# Fitting a nanobody to a SprT-like protein, substitution by substitution

The target is a SprT-like domain-containing protein from Candidatus Falkowbacteria, possibly just one domain of it: MPQINTQQIESHEIIVQNICNYACRILKYPNLKIKIMRRREAVKRGRGYIMGHTKIGGNIITLDIYTARLRKPKKISSILSVLAHEIAHHQKPPYRQWYLGRWIVRQHFPRFYKQVTKNLEKMKDNEMIGKYFK

The starting binder is a nanobody of 119 residues: EVQLVESGGGLVQPGGSLRLSCAASGRTSSLIAMGWFRQAPGQEREFVALISLLIDRADYSDSAKGRFTISRDNAKNTVYLQMNSLKPEDTGVYFCAALGPGSTGFNYWGQGTQVTVSS

Predicted structure:
Amino acid sequence: MPQINTQQIESHEIIVQNICNYACRILKYPNLKIKIMRRREAVKRGRGYIMGHTKIGGNIITLDIYTARLRKPKKISSILSVLAHEIAHHQKPPYRQWYLGRWIVRQHFPRFYKQVTKNLEKMKDNEMIGKYFK
Amino acid sequence: EVQLVESGGGLVQPGGSLRLSCAASGRTSSLIAMGWFRQAPGQEREFVALISLLIDRADYSDSAKGRFTISRDNAKNTVYLQMNSLKPEDTGVYFCAALGPGSTGFNYWGQGTQVTVSS
């Protein structure tokens, strides 16, 4: 039993890669590449932490697939929810807005959140990956 | 509910080749991925290769890259592992494994087939 910890980690990463690449395909972004975030230490409570990020204009989405404190394999549904959010950044990119005498960058706005919801609905309705949300 | 049966193992000289087959039966239409693990006596079972049945993407361990090729036959629900340039270190029992929907690990396993690379 203790001797399968390496296999459990390898299996989790392999499974996440397959499921997330498929999710990108069903959302019509098959060229996005899924990169696993590597952390040396657990994320401390009370400090902000990034569960995933993406660079606009690039094709990489980086995801943290382990729990913040105990660094255990994260639920696939939680990973897919972050992925739905990160794909939405490519679908509804940030924009600049003149506001109160200065330029600001809007990254999270109503059409963005609507897109996140649409992405999640497509994932939940999919025969193969929707089961992770049940 | 899913059964996996491996075949194609045997004795081969170093530098030789073998082709393993894994036939899946039962409720195979919902499988997400199929792959191969191997285990030498006294060692942990280790990942060798995997193919996604959803997107036809293959992934390999570092030791398999460049020498092994995983492929599938959709019509027969069969996955193959072509093993070339075999080394004594590749000796072990090779297990077929499959991932079902909603699972967080490989939940279907075959009984294994022996591969022995020896002069």
């Amino acid at each position: 039993m203790p001797q399968i910890n390496t296999q459990q980690i390898e299996s989790h990463e392999i499974i996440v890669q397959n499921i997330c690449n498929y999710a990108c395909r069903i959302l019509k972004y098959p060229n996005l590449k899924i990169k696993i975030m590597r952390r040396r230490e657990a994320v401390k409570r009370g400090r902000g932490y990034i569960m995933g990020h993406t660079k606009i204009g690039g094709n990489i989405i980086t995801l943290d697939i382990y729990t913040a404190r105990l660094r255990k394999p994260k639920k696939i549904s939680s990973i897919l929810s972050v992925l739905a959010h990160e794909i939405a950044h490519h679908q509804k990119p940030p924009y600049r807005q003149w506001y109160l005498g200065r330029w600001i960058v809007r990254q999270h706005f109503p059409r963005f959140y609507k897109q996140v919801t649409k992405n999640l609905e497509k994932m939940k309705d999919n025969e193969m990956i929707g089961k992770y949300f049940k | 509910e899913v059964q996996l049966v491996e075949s194609g193992g045997g004795l081969v000289q170093p530098g030789g080749s073998l082709r393993l087959s894994c036939a899946a039966s039962g409720r195979t239409s919902s499988l997400i991925a199929m792959g191969w693990f191997r285990q030498a006596p006294g060692q942990e079972r280790e990942f060798v290769a995997l193919i996604s049945l959803l997107i036809d993407r293959a992934d390999y361990s570092d030791s398999a890259k460049g020498r092994f090729t995983i492929s599938r036959d959709n019509a027969k629900n069969t996955v193959y592992l072509q093993m070339n340039s075999l080394k004594p270190e590749d000796t072990g029992v090779y297990f077929c494994a499959a991932l079902g929907p909603g699972s967080t690990g490989f939940n279907y396993w075959g009984q294994g087939t022996q591969v022995t690379v020896s002069s």

The site is mostly helical. It includes target residues from Q7 to Y22, M128, K131 and Y132 near the C-terminus, and K75 and I76 where a loop meets a helix. Numbering is sequential along each chain and follows no antibody scheme.

Every structure and outcome here is a computed prediction, and none comes from an experiment. Each trial modifies the current lead and is compared with it. Substitutions are always in the binder, and the first lead is the starting nanobody, which has no reliable placement on the target.

## 1. What do I32->L and D56->G do together?

I32->L rearranges a greasy side chain in CDR1, while D56->G removes a negative charge from CDR2. Neither original residue has a known partner.

Result: The pair comes out behind in the prediction. The placement stays uncertain, so no contacts explain the loss.

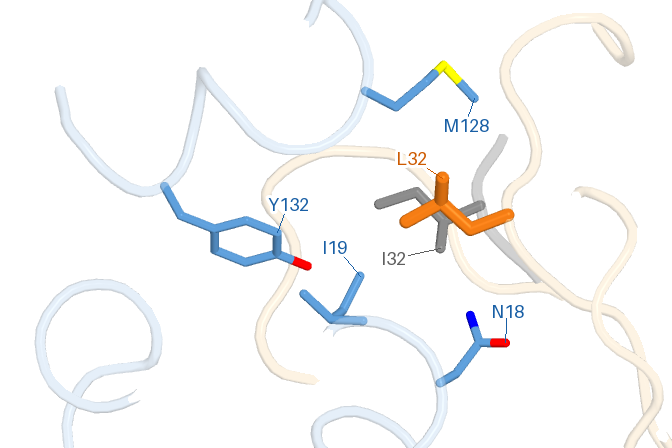
I32->L near target N18, I19, M128 and Y132, with the old side chain gray, the new one orange and the target's residues blue. Only one of the repeated predictions is pictured each time, with dashes for its possible hydrogen bonds; some don't hold up in repeat predictions, and the text doesn't count them.

## 2. How do L54->N and S103->V fare?

L54->N makes a CDR2 position polar, and S103->V makes a CDR3 position nonpolar. Their original contacts are unknown.

Result: The combination is predicted to be harmful. The binder still finds no dependable position, and the two effects cannot be separated.

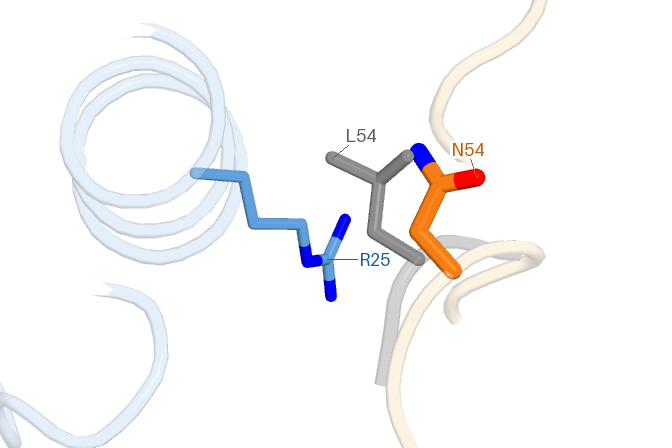
L54->N with target R25, the old binder laid onto the new pose.

## 3. What happens with F106->N?

This trades an aromatic ring in CDR3, with no established partner, for a small amide.

Result: The variant falls behind in the prediction. Losing hydrophobic surface may be the cause, but there is no trustworthy complex to check.

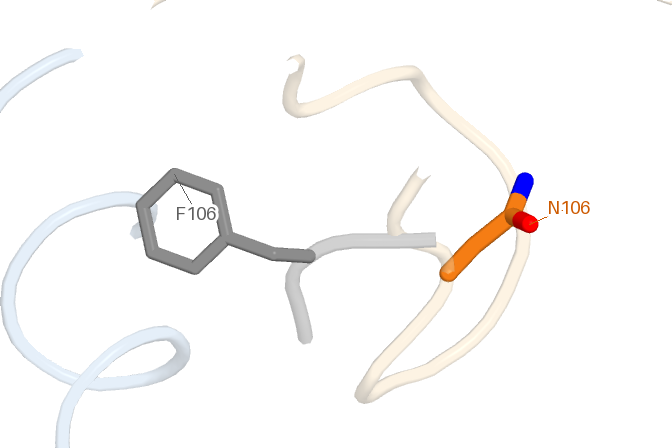
F106->N, the old binder laid onto the new pose, with no target residue close enough to draw.

## 4. What does P101->A change?

P101 in CDR3 has no known contacts either. Alanine removes the ring that constrains its backbone.

Result: It comes out far ahead in the prediction and becomes the current lead. The binder now has a credible pose, with A101 resting against target M128. Removing proline probably lets CDR3 take a shape that fits the site.

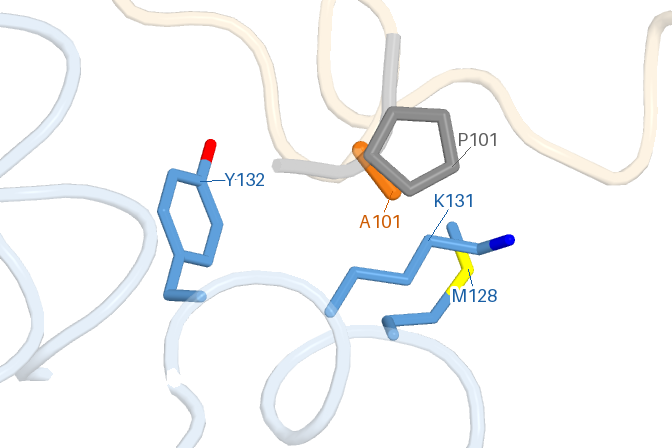
P101->A beside target M128, K131 and Y132.

## 5. What follows from G102->F?

G102, next along CDR3, hydrogen-bonds to target Y132 through its backbone. Phenylalanine adds a large ring.

Result: The substitution is predicted to be harmful. F102 lies against target K131 and Y132, but the binder shifts. Its I32 and L99 gain contacts with target I15 and I14 respectively, and its F47 moves from I14 to I9. Meanwhile A101 leaves M128, and the backbone bonds from positions 102 and 103 to Y132 disappear. The ring seems to displace a loop that was well seated.

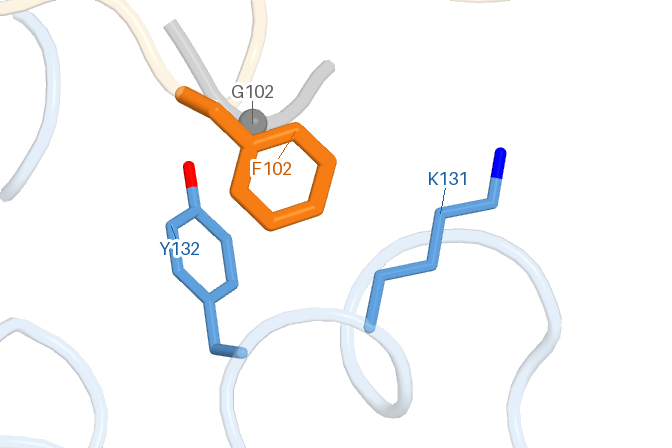
G102->F beside target K131 and Y132.

## 6. What about L54->D with S103->K?

Both introduce charge. In the current lead, L54 nestles against target Y22 and M128 and makes a backbone hydrogen bond to R25. The backbone of S103 bonds to target Y132.

Result: The pair lands far behind in the prediction, and the pose is no longer reliable. An aspartate against Y22 and M128 would be costly to strip of water, though the lysine may also contribute.

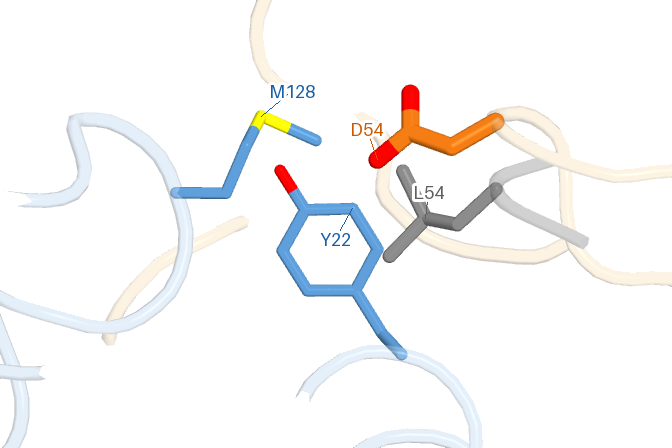
L54->D beside target Y22 and M128.

## 7. How does L99->W fare?

L99 in CDR3 sits against target I15. Tryptophan is much bulkier.

Result: This is predicted to be very harmful. W99 touches target S11 and I15 and hydrogen-bonds to Y132. Binder F37 also reaches Q7, and S52 and I55 reach N18, but L54 loses its backbone bond to R25. The added contacts may reflect a strained fit around an oversized ring.

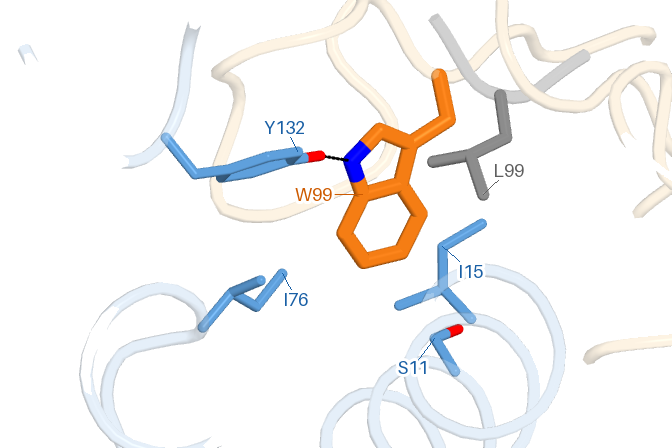
L99->W among target S11, I15, I76 and Y132.

## 8. And L99->F?

The same leucine, in contact with target I15, now becomes a smaller aromatic with no polar group.

Result: Phenylalanine comes out far behind in the prediction, and the binder loses its defined placement. Both rings do badly here, suggesting that the space beside I15 suits a compact aliphatic side chain.

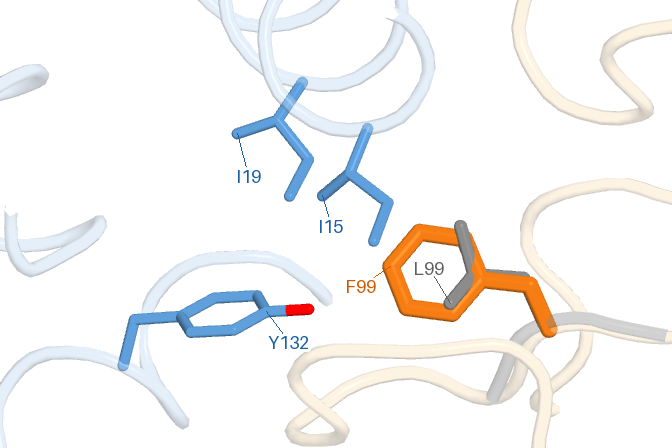
L99->F near target I15, I19 and Y132.

## 9. What does S103->Y do?

S103 holds target Y132 through a backbone hydrogen bond. Tyrosine replaces its small side chain with a phenol ring.

Result: The substitution is predicted to be helpful and joins the current lead. The backbone bond survives, while binder I32 loses contact with target I19. These contacts do not explain the gain, although a bond made by the backbone can leave the side chain free to vary.

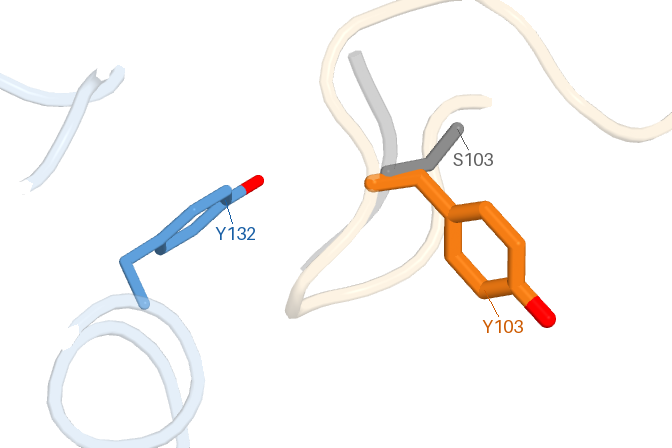
S103->Y beside target Y132.

## 10. What is the effect of L31->R?

L31 in CDR1 only grazes target M128. Arginine is longer and positively charged.

Result: The prediction puts it far behind. R31 makes the same faint contact, which leaves the drop unexplained. A residue at the edge of the interface is not necessarily free to change.

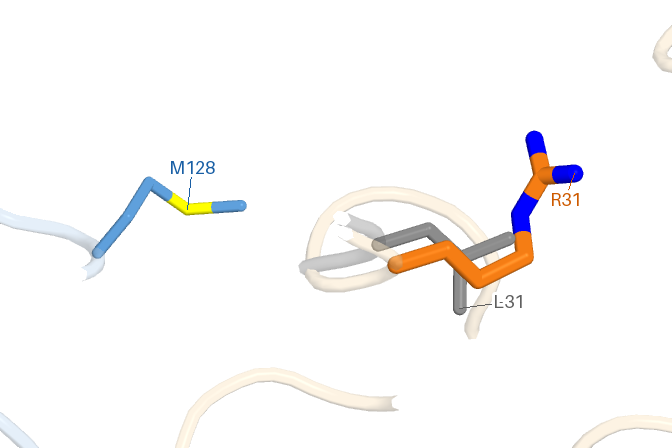
L31->R near target M128.

## 11. What comes of T104->D?

T104 in CDR3 brushes target I15 and I76. Aspartate brings a negative charge.

Result: The variant comes out ahead in the prediction and takes over as the current lead. D104 lightly touches the same residues, plus Y132. Attraction to nearby target K75 could help, but no salt bridge appears to confirm that idea.

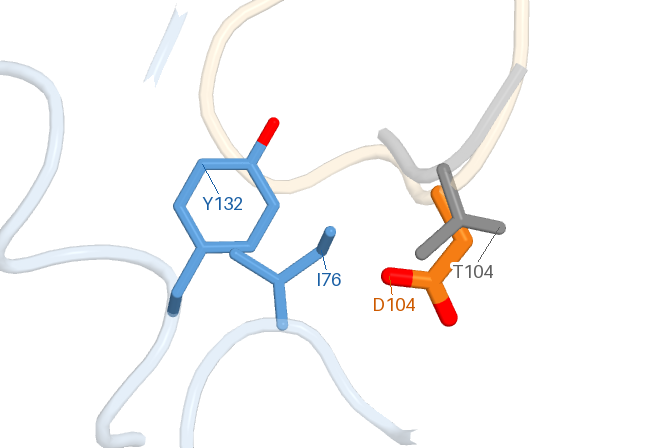
T104->D near target I76 and Y132.

## 12. What does S30->N change?

S30 in CDR1 has only a glancing contact with target M128. Asparagine offers a longer polar side chain.

Result: It is predicted to be harmless, with no real gain, so the lead stays. N30 hydrogen-bonds to target K131, while binder A101 loses its contact with that lysine. The two changes may cancel.

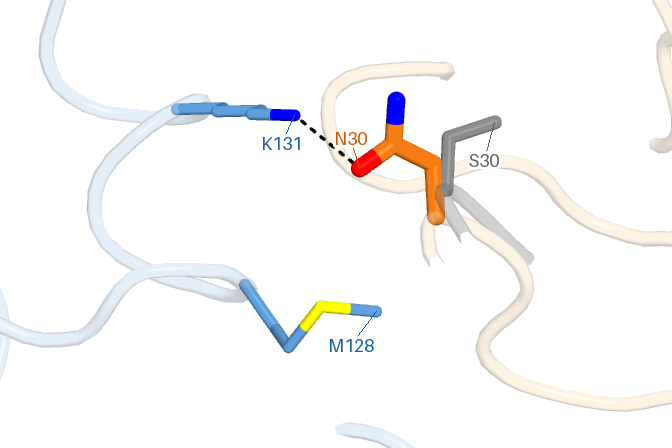
S30->N near target M128 and K131.

## 13. How does F106->Y compare?

F106 lies across target S11 and I15. Tyrosine adds just a hydroxyl to the ring.

Result: The change is predicted to be very harmful. Y106 keeps both partners, binder S52 and I55 gain contact with target N18, and D104 reaches K75, so the contacts give no clear cause. Together with the asparagine in trial 3, this suggests that polar groups are unwelcome here.

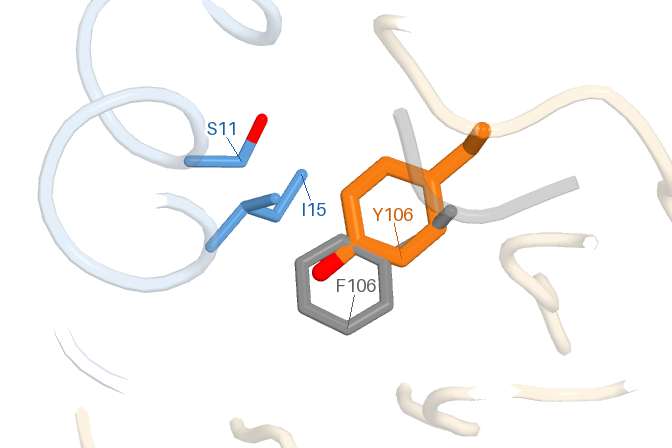
F106->Y against target S11 and I15.

## 14. What happens with L54->K?

L54 rests on target Y22 and M128. Lysine keeps a hydrocarbon stem but ends in a positive charge.

Result: It finishes far behind in the prediction, with no dependable pose. This time position 54 changes alone. The losses with asparagine and aspartate, though each came with another substitution, fit the same inference: this patch needs a hydrophobic partner.

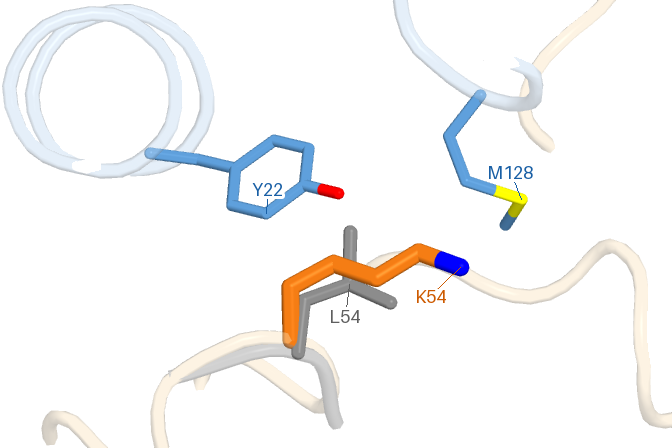
L54->K with target Y22 and M128, the variant laid onto the earlier design's pose.

## 15. What about I55->L?

I55 in CDR2 contacts target N21, Y22 and R25. Leucine is the same size but branches differently.

Result: The two come out level in the prediction, and isoleucine stays. L55 keeps those partners and adds a backbone hydrogen bond to R25, while binder D104 meets target I76 and bonds to its backbone. Either aliphatic shape appears to serve.

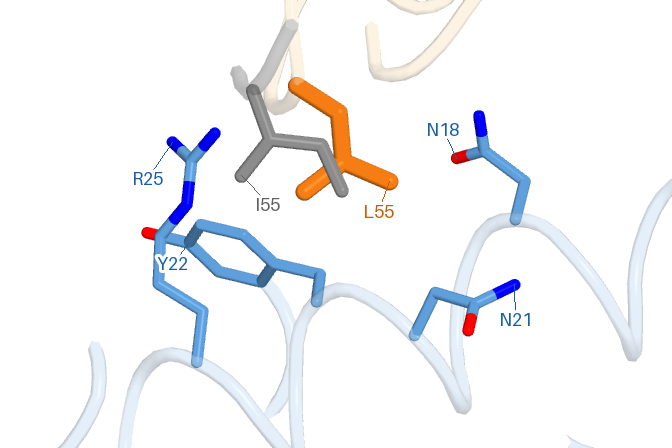
I55->L among target N18, N21, Y22 and R25.

## 16. What do A33->L and A58->I do together?

Both enlarge an alanine. A33 in CDR1 just reaches target N18, and A58 in CDR2 has no consistent target partner.

Result: The pair is predicted to be helpful, and both enter the current lead. L33 fits against target I15 and N18, while I58 still makes no lasting contact. Binder I55 gains N18, and D104 touches I76 and bonds to its backbone. Leucine filling a gap is a plausible explanation, but neither substitution is tested alone.

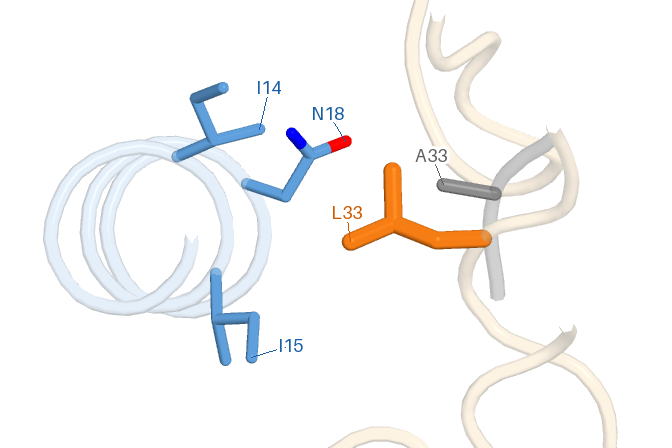
A33->L beside target I14, I15 and N18.

## 17. How do L33->M and A101->K fare?

L33 contacts target I15 and N18, and A101 contacts M128 and K131. Both replacements are longer and flexible, and lysine adds charge.

Result: Together they are predicted to be harmless but no better, so neither is kept. M33 retains both partners. K101 stays on M128 and forms a salt bridge with target E127, but its K131 contact goes, as does the backbone bond from binder G102 to Y132. The gain and losses may balance.

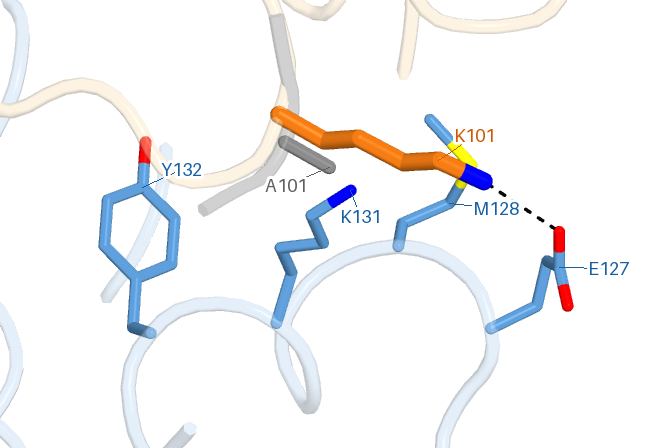
A101->K among target E127, M128, K131 and Y132.

## 18. What is the effect of G100->D?

G100 in CDR3 makes only slight contact with target Y132. Aspartate adds a charged side chain.

Result: The prediction is essentially unchanged, and glycine stays. D100 also just skims Y132, apparently finding neither a useful partner nor an obstacle.

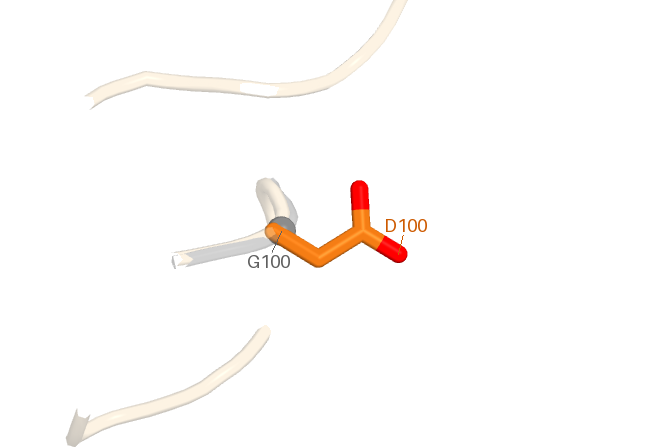
G100->D, with no target residue close enough to draw.

## What this target wants from a binder

The best design is the lead from trial 16, carrying A33->L, A58->I, P101->A, S103->Y and T104->D. It comes out far ahead of the start in the prediction, with a confidently modelled interface.

Its sequence is: EVQLVESGGGLVQPGGSLRLSCAASGRTSSLILMGWFRQAPGQEREFVALISLLIDRIDYSDSAKGRFTISRDNAKNTVYLQMNSLKPEDTGVYFCAALGAGYDGFNYWGQGTQVTVSS

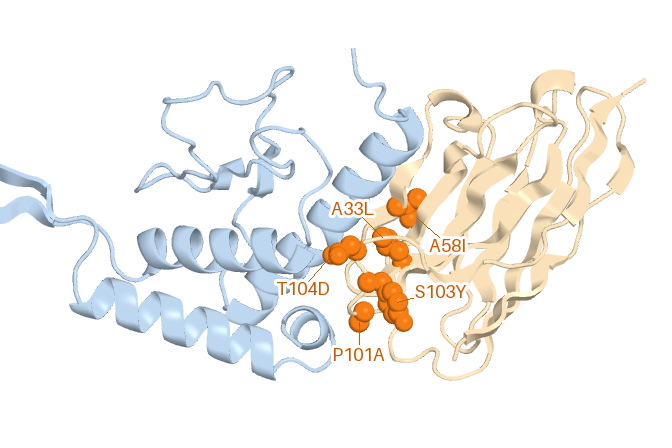
The final complex, with the target pale blue, the binder pale orange and side chains that differ from the start as orange spheres.

The predictions favor a largely hydrophobic cover over the target's N-terminal helix. Binder L33, L99 and F106 gather around target I15, while F47, L50 and D59 meet I14, and I32 touches I19 and Y132. Position 99 does best with leucine and 106 with phenylalanine. In CDR2, the favored side chains are leucine at 54, against target Y22 and M128, and isoleucine or leucine at 55. Binder S52 adds a hydrogen bond to target N18.

In CDR3, the predictions favor alanine over proline at 101, glycine at 102 and tyrosine at 103, an arrangement in which the backbone hydrogen-bonds to target Y132. Aspartate suits position 104, beside target K75 and I76.

They weigh against aromatic bulk at 99 or 102, charge at 54, polar groups at 106 and arginine at 31. An extra hydrogen bond or salt bridge is not enough on its own: the variants that add one while giving up an existing contact bring no predicted gain.